# A nanobody against a strand of ribosomal protein bL17m

A valine in a strand anchored this site on the target, large ribosomal subunit protein bL17m from Geodia barretti, offering the nanobody both backbone hydrogen bonds and a hydrophobic surface. All structures and binding changes here were computed from predicted interfaces rather than measured.

Target: MRHGWKFRRLGRDTVHRRALLKNLATALIKHERIVTTLAKAKELRRVGDKMITLGKRNTPGSRAEAECWMREHSLVPKLFGELSLRYEGRAGGYTRLLHIPNRVGDNAKMAVVELVDNS

Starting nanobody: QVQLVESGGGLVQAGDSLRLSCAASGRTSEILAMAWFRQAPGKEREFVAAINSVLRSTYYADSVRGRFTISKDNAKNTVNLRMNSLKSEDTAIYYCAATTMAIIDGYARRELYNYWGQGTQVTVSS

A model of the two together, with the target as the first chain:
């Protein structure tokens, strides 16, 4: 019986990765521009766009989901107020990723993730 | 605008301890991380330690781990570097650095720090 093998593949690394993504999403919404590795930045882009979409949808369900993601309670009003209004006229693509040139000997590629300027 | 002033450098013997301080002034509420770098003659400026308020964490270069401790006094806007068990290879000009960027990764990259102090000399004699 293999039930233990498949169910345990979502172990500690998955829990750590989700916790990391919550921290990254919180930092992105708070500071609107963050520096991290390219691998983390790619994942954060998707989560960041989702956060803005939740704010624009503005339902009890979308608010509950946003509350699960944000480590700081004060950022939920930002998602549903300031940011929702900022991106009201934009259909998607609320984040962008900018590569940072690597130096010789660098181990990991770096990137900036930022909220796009919708002015 | 942020100004950084280092103090506490000097001449010590190998095995001694020394404490460096970095006082930040100006628009210090925008600072998201502070770090120490050092530069020996003829070498590039290298990372020593960082303290990050975004992640509430500290980081150390391998060459100083276990010997140096970085800490921050938020009331005084001061970052300290306590250096124990000093070696001759620790001889360098020590620079305080700060950034207003939310750095999640890459604390050792000097390009990410946009404010720098004038430096303080630490000399460790054998």
């Amino acid at each position: 019986m293999r039930h233990g093998w498949k169910f345990r593949r979502l172990g500690r690394d998955t829990v750590h990765r989700r916790a990391l993504l919550k921290n990254l999403a919180t930092a992105l919404i708070k500071h609107e521009r963050i520096v991290t590795t390219l691998a983390k930045a790619k994942e954060l882009r998707r989560v960041g766009d989702k956060m803005i979409t939740l704010g624009k949808r503005n339902t009890p369900g979308s608010r509950a989901e946003a509350e699960c993601w944000m480590r700081e309670h004060s950022l939920v009003p930002k998602l549903f107020g300031e940011l929702s209004l900022r991106y009201e006229g934009r259909a998607g693509g609320y984040t962008r990723l900018l590569h940072i040139p690597n130096r010789v000997g660098d181990n990991a590629k770096m990137a900036v993730v930022e909220l796009v300027d919708n002015s | 605008q942020v100004q950084l002033v280092e103090s506490g450098g000097g001449l010590v013997q190998a095995g001694d301890s020394l404490r460096l301080s970095c006082a930040a002034s100006g628009r210090t509420s925008e600072i998201l991380a502070m770090a120490w770098f050092r530069q020996a003659p003829g070498k590039e400026r290298e990372f020593v330690a960082a303290i990050n308020s975004v992640l509430r964490s500290t980081y150390y270069a391998d060459s100083v781990r276990g010997r140096f401790t970085i800490s921050k006094d938020n009331a005084k806007n001061t970052v300290n570097l306590r250096m124990n068990s000093l070696k001759s290879e620790d001889t360098a000009i020590y620079y305080c650095a700060a950034t207003t960027m939310a750095i999640i990764d890459g604390y050792a990259r000097r390009e990410l720090y946009n404010y720098w102090g004038q430096g303080t000399q630490v000399t460790v004699s054998s």

Numbering runs sequentially along each chain, without an antibody scheme. Residues belong to the binder unless marked as the target's. Each mutant was made from the template, the best design up to that point.

## The CDR3 arginines and the central strand

L32Q in CDR1, with R109Y and R110D in CDR3, was predicted to be very harmful. L32 had rested against target H31, R109 had formed a salt bridge with target D106, and R110 had sat near the like-charged target R103. Reversing that charge looked sensible, but the mutant had no reliable pose to inspect.

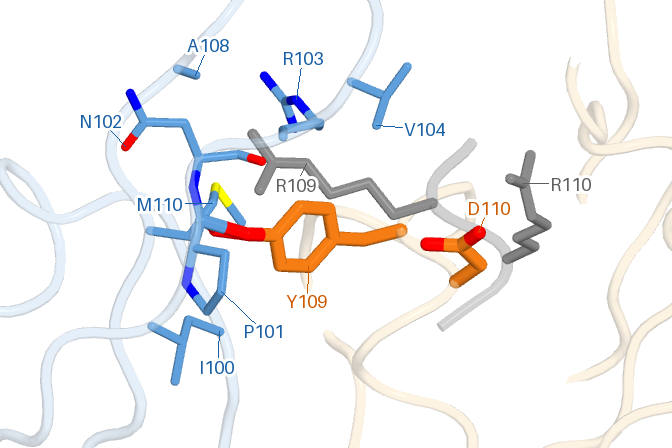
R109Y and R110D near target R103 and A108, with old side chains gray, new ones orange and target residues blue. Only one of the repeated predictions is pictured each time, with dashes for its possible hydrogen bonds; the discussion ignores those that don't recur across predictions.

With A102M, R109Y and R110W, all in CDR3, the modelled interface deteriorated sharply. A102 had fitted against target H31 and I34 while pairing its backbone with the central valine, target V35. Methionine may have been too long for that spot, although both arginines changed too.

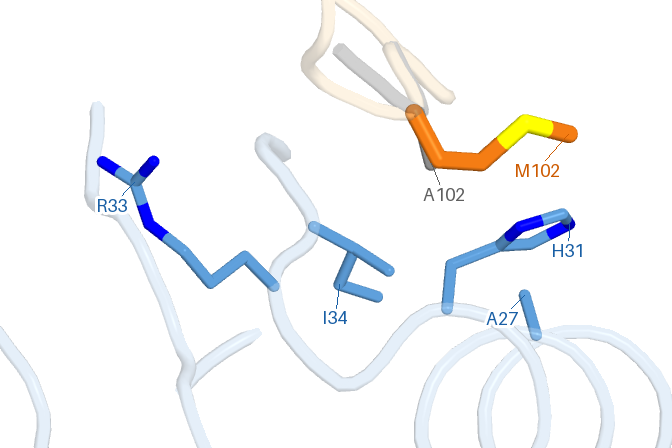
A102M beside target H31, R33 and I34.

The CDR3 trio I104N, D105W and G106K was expected to hurt badly. I104 had nestled against target L24, I34 and T36, while D105 had hydrogen-bonded to target T36 and paired with the charge of target K40. G106 had only grazed target M110. The mutations plausibly spoiled both hydrophobic and polar matches.

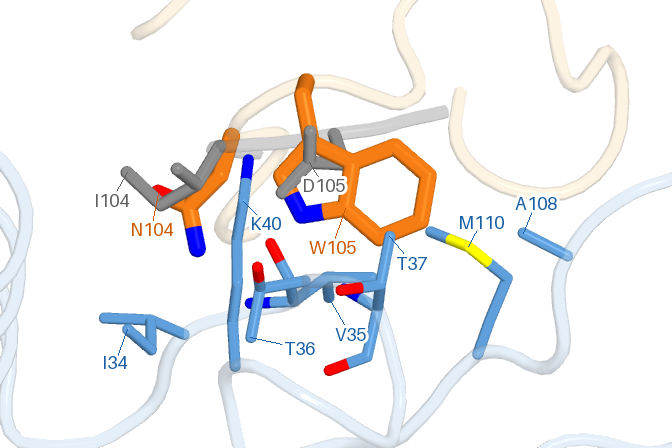
D105W and I104N laid onto the template's pose, near target I34, T36 and K40.

L32F, M101I and D105E were also predicted to be very harmful. In CDR3, M101 had merely brushed target R33 and V35. Glutamate preserved the charge at 105, but its extra length may have misplaced the carboxylate. The other mutations could equally have been responsible.

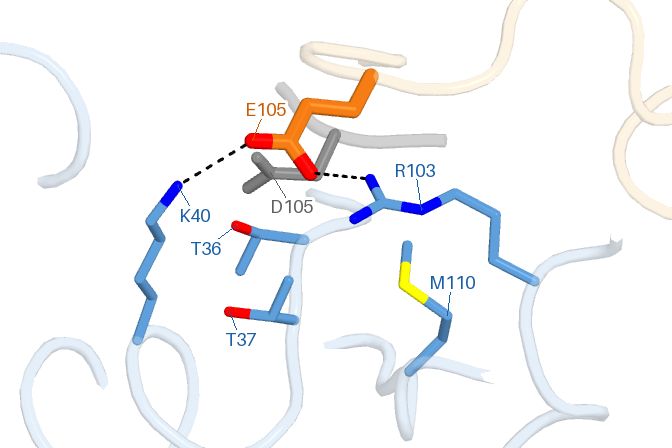
D105E near target T36, T37 and K40.

The modelled interface deteriorated greatly with L32M, R109Y and L112Y. Late in CDR3, L112 had covered target V35, where a larger, more polar tyrosine might fit poorly. R109Y recurred here, but never appeared alone, so its own effect stayed unknown.

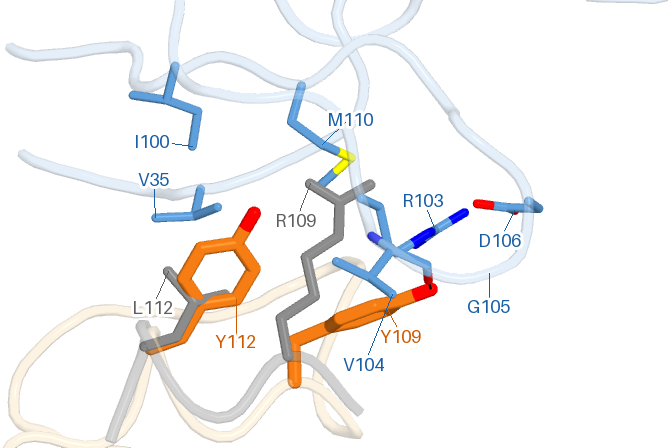
R109Y and L112Y near target V35, R103 and D106.

Pairing D105G with L112F was expected to hurt severely. Glycine removed the carboxylate facing target K40 and probably loosened the loop, while phenylalanine put a rigid ring where leucine had met target V35.

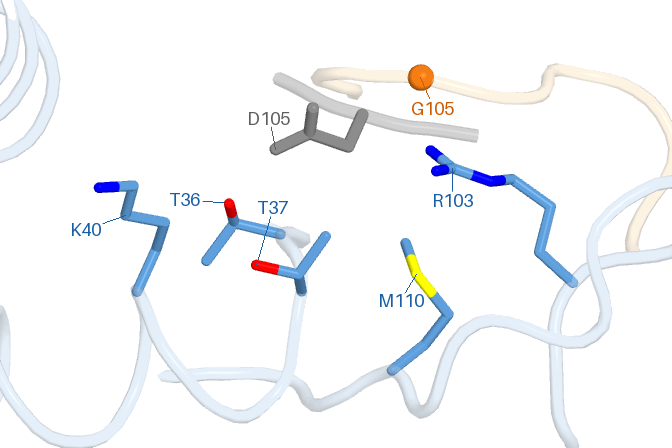
D105G near target T36 and K40.

## The hydrophobic patch between helix and strand

I104L with R109Q was predicted to be very helpful, and this mutant became the template. L104 kept the backbone bond to target V35 and the contact with target I34, but exchanged target L24 and T36 for target A27. Leucine branches farther from the backbone than isoleucine, which may have suited this patch. Q109 gave up the links to target D106 and A108 and leaned on target R103.

Elsewhere, M101 settled against target R33 and V112, and A102 gained a backbone bond to target R33. Target R103 no longer sat close to R110 or formed a salt bridge with E111. Better strand pairing could explain the gain, but neither mutation could be credited separately.

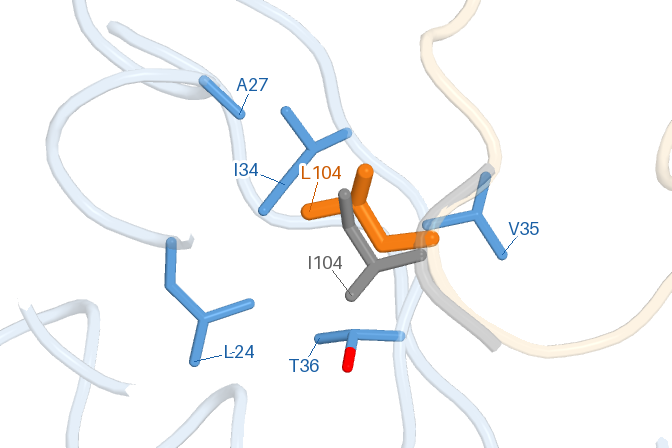
I104L among target L24, A27 and I34.

On this new template, A102L, L104T and Q109W made the modelled interface deteriorate steeply. A102 and L104 had both touched target I34 and paired with the strand. Enlarging one while making the other smaller and more polar may have upset that fit, and tryptophan added bulk where Q109 had met target R103.

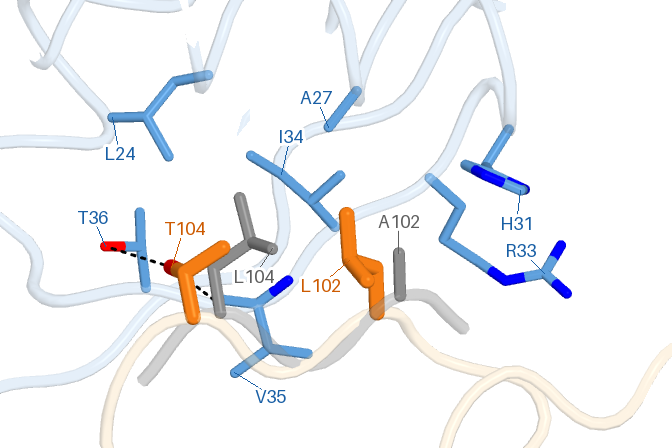
A102L and L104T near target A27, H31 and I34.

A102F plus L112M was expected to hurt greatly. With the backbone at 102 held against target R33 and V35, there was probably little room for a ring. The loss of leucine against target V35 may also have mattered.

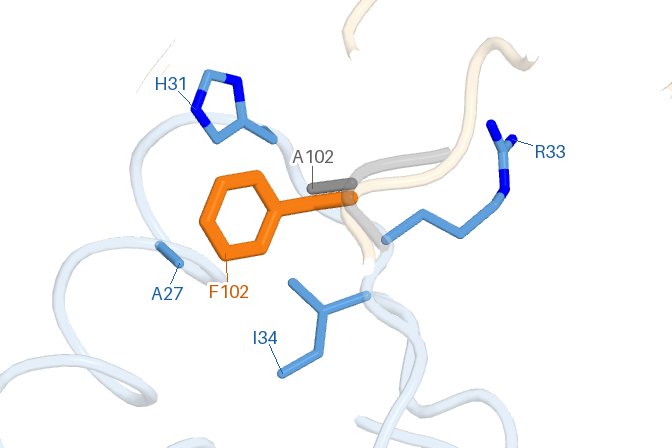
A102F beside target H31, R33 and I34.

## Around the target's lysine

A102G, D105V and L112N together were predicted to be highly harmful. In this template D105 had formed salt bridges with target K40 and R103, which valine could not replace. Glycine and asparagine also offered less hydrophobic surface to the strand.

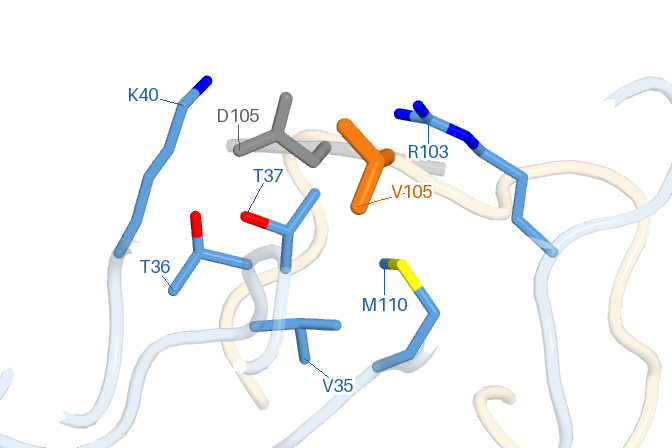
D105V laid onto the template's pose, near target K40 and R103.

Under A102I, D105L and E111I, the modelled interface deteriorated markedly. E111, in CDR3, had lain against target P101 without a salt bridge, so crowding at 102 and the missing charge at 105 seemed the likelier causes.

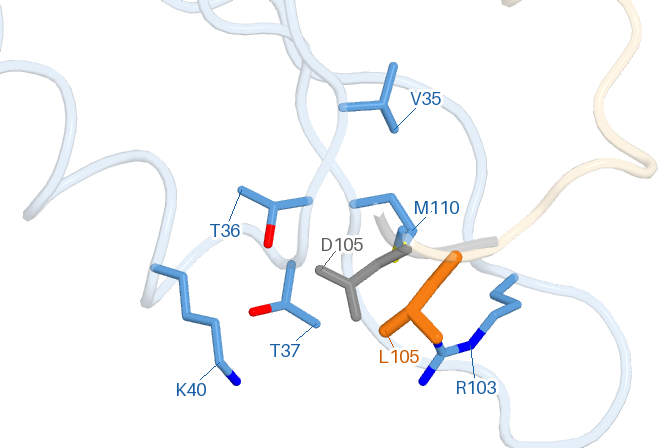
D105L near target T36, K40 and R103.

Combining L32F, the CDR2 mutation V54A and D105G was expected to hurt a great deal. L32 had contacted target H31, which V54 only skimmed. Both changed size while position 105 again lost its acid, and no trustworthy pose emerged to clarify the effects.

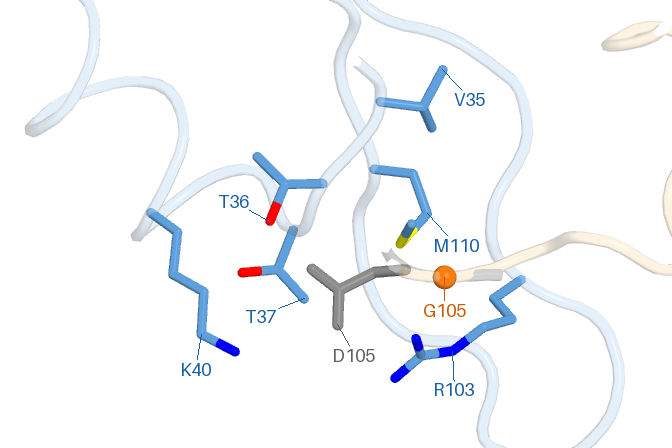
D105G near target T36, K40 and R103.

## The target's loop and the adjoining strand

The CDR3 mutations G106F, R110P and E111I were predicted to be helpful and were carried into the template. F106 hydrogen-bonded through its backbone to target R103, and I111 kept the contact with target P101, a suitable partner for a nonpolar side chain. P110, like the arginine before it, made no lasting target contact.

Nearby, Y107 gained packing against target I100 and a hydrogen bond to the backbone of target P101, while V54 closed onto target H31. Target R103 lost its salt bridge with D105 and its contact with Q109. The new side chains did not directly explain the gain, which may have come from reshaping CDR3.

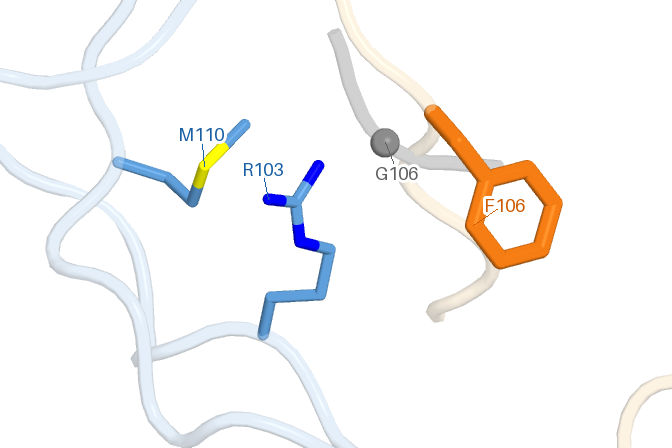
G106F beside target R103 and M110.

I103Y, L104W and D105S caused the modelled interface to deteriorate drastically. In CDR3, I103 had lain on target V35 and L104 on target A27 and I34. Large aromatics may have pushed this segment off the strand, and serine could not supply a salt bridge to target K40.

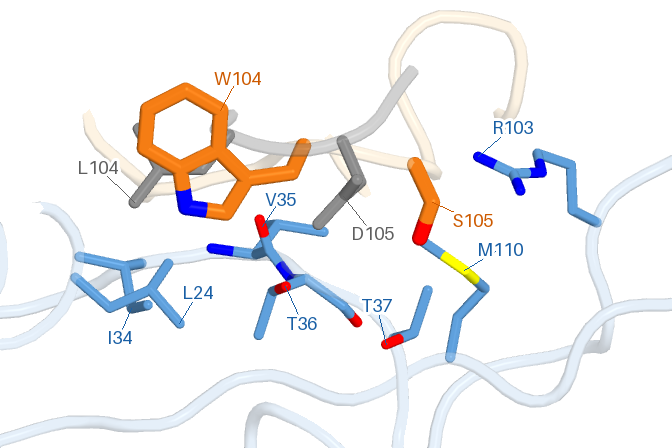
D105S and L104W laid onto the template's pose, near target L24, I34 and T36.

I103T with D105N was predicted to be strongly harmful. Both roughly preserved shape, but threonine offered target V35 less hydrophobic surface and asparagine offered target K40 no charge. This suggested that chemistry mattered in at least one of these positions.

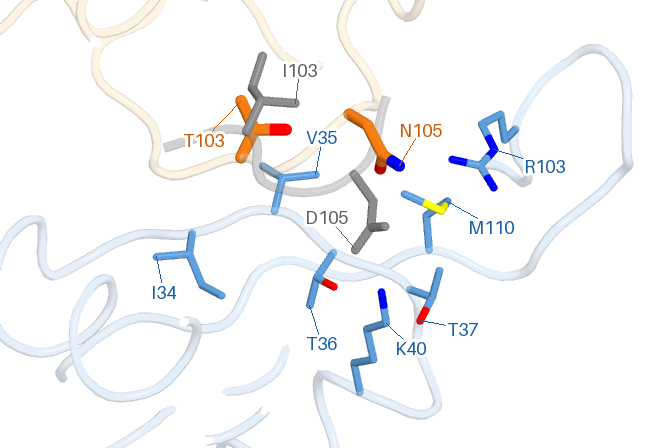
D105N and I103T laid onto the template's pose, near target V35 and K40.

## Around the arginine of the target's strand

M101D and Y107F were expected to hurt substantially. M101 had spread across target R33, V35 and V112, where aspartate would probably suit the valines poorly despite the neighbouring arginine. Phenylalanine lacked the tyrosine hydroxyl, the likely donor to the backbone of target P101.

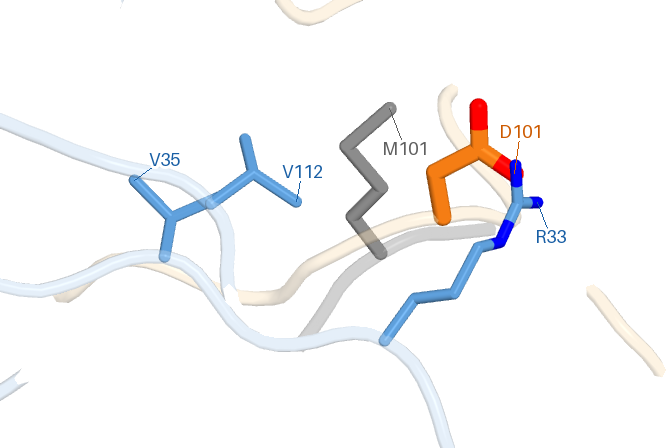
M101D laid onto the template's pose, near target R33, V35 and V112.

The modelled interface deteriorated heavily with T100E and L112A. T100, in CDR3, had hydrogen-bonded to target R33. Glutamate could in principle pair with that arginine, but it may have been too long, or alanine may have left target V35 uncovered.

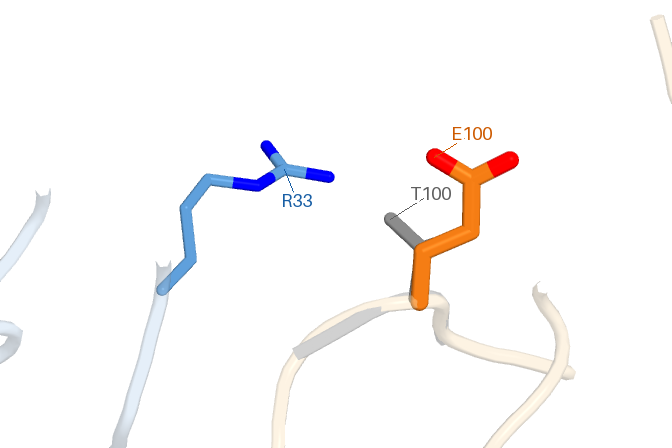
T100E laid onto the template's pose, beside target R33.

L32I, T100Y and I103F were predicted to be severely harmful. The replaced residues had met target H31, R33 and V35, respectively. Aromatic crowding along the strand was one possible cause, though the mutant could not be placed with confidence.

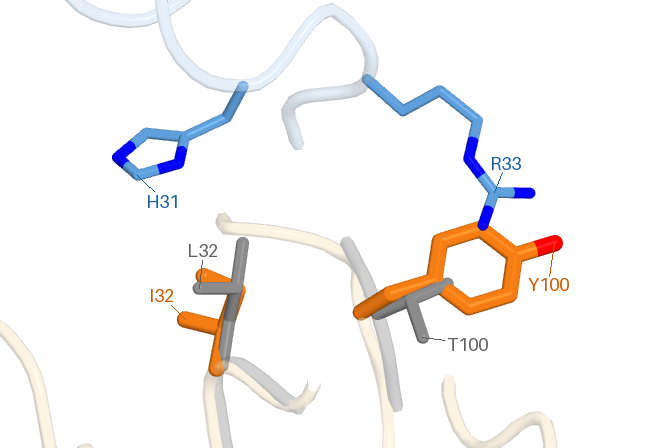
T100Y and L32I laid onto the template's pose, beside target H31 and R33.

## The whole interface

The best design carried I104L, G106F, R109Q, R110P and E111I. Its interface was confidently modelled and was predicted to be much better than the starting one.

Final nanobody: QVQLVESGGGLVQAGDSLRLSCAASGRTSEILAMAWFRQAPGKEREFVAAINSVLRSTYYADSVRGRFTISKDNAKNTVNLRMNSLKSEDTAIYYCAATTMAILDFYAQPILYNYWGQGTQVTVSS

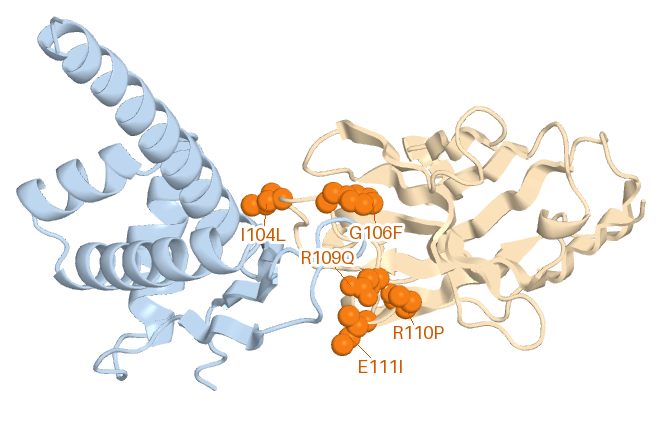
The final complex, with the target pale blue, the binder pale orange and side chains that differ from the start as orange spheres.

The predictions favored a CDR3 whose backbone paired with target R33 and V35, with a small alanine at 102, leucine at 104 against target A27 and I34, and aspartate at 105 facing target T36 and K40. Nonaromatic hydrophobic residues at 101, 103 and 112 surrounded target V35, while a short polar T100 met target R33. At the edges, L32 and V54 covered target H31, and Y107 and I111 engaged the target's loop.

They disfavored combinations that added bulk at 100 or 102, put aromatic or polar residues at 103, 104 or 112, or replaced D105. Because every mutant carried several mutations, these preferences remained inferences. The clearest room for change lay at 106 and 109 to 111, where the favored design used uncharged side chains.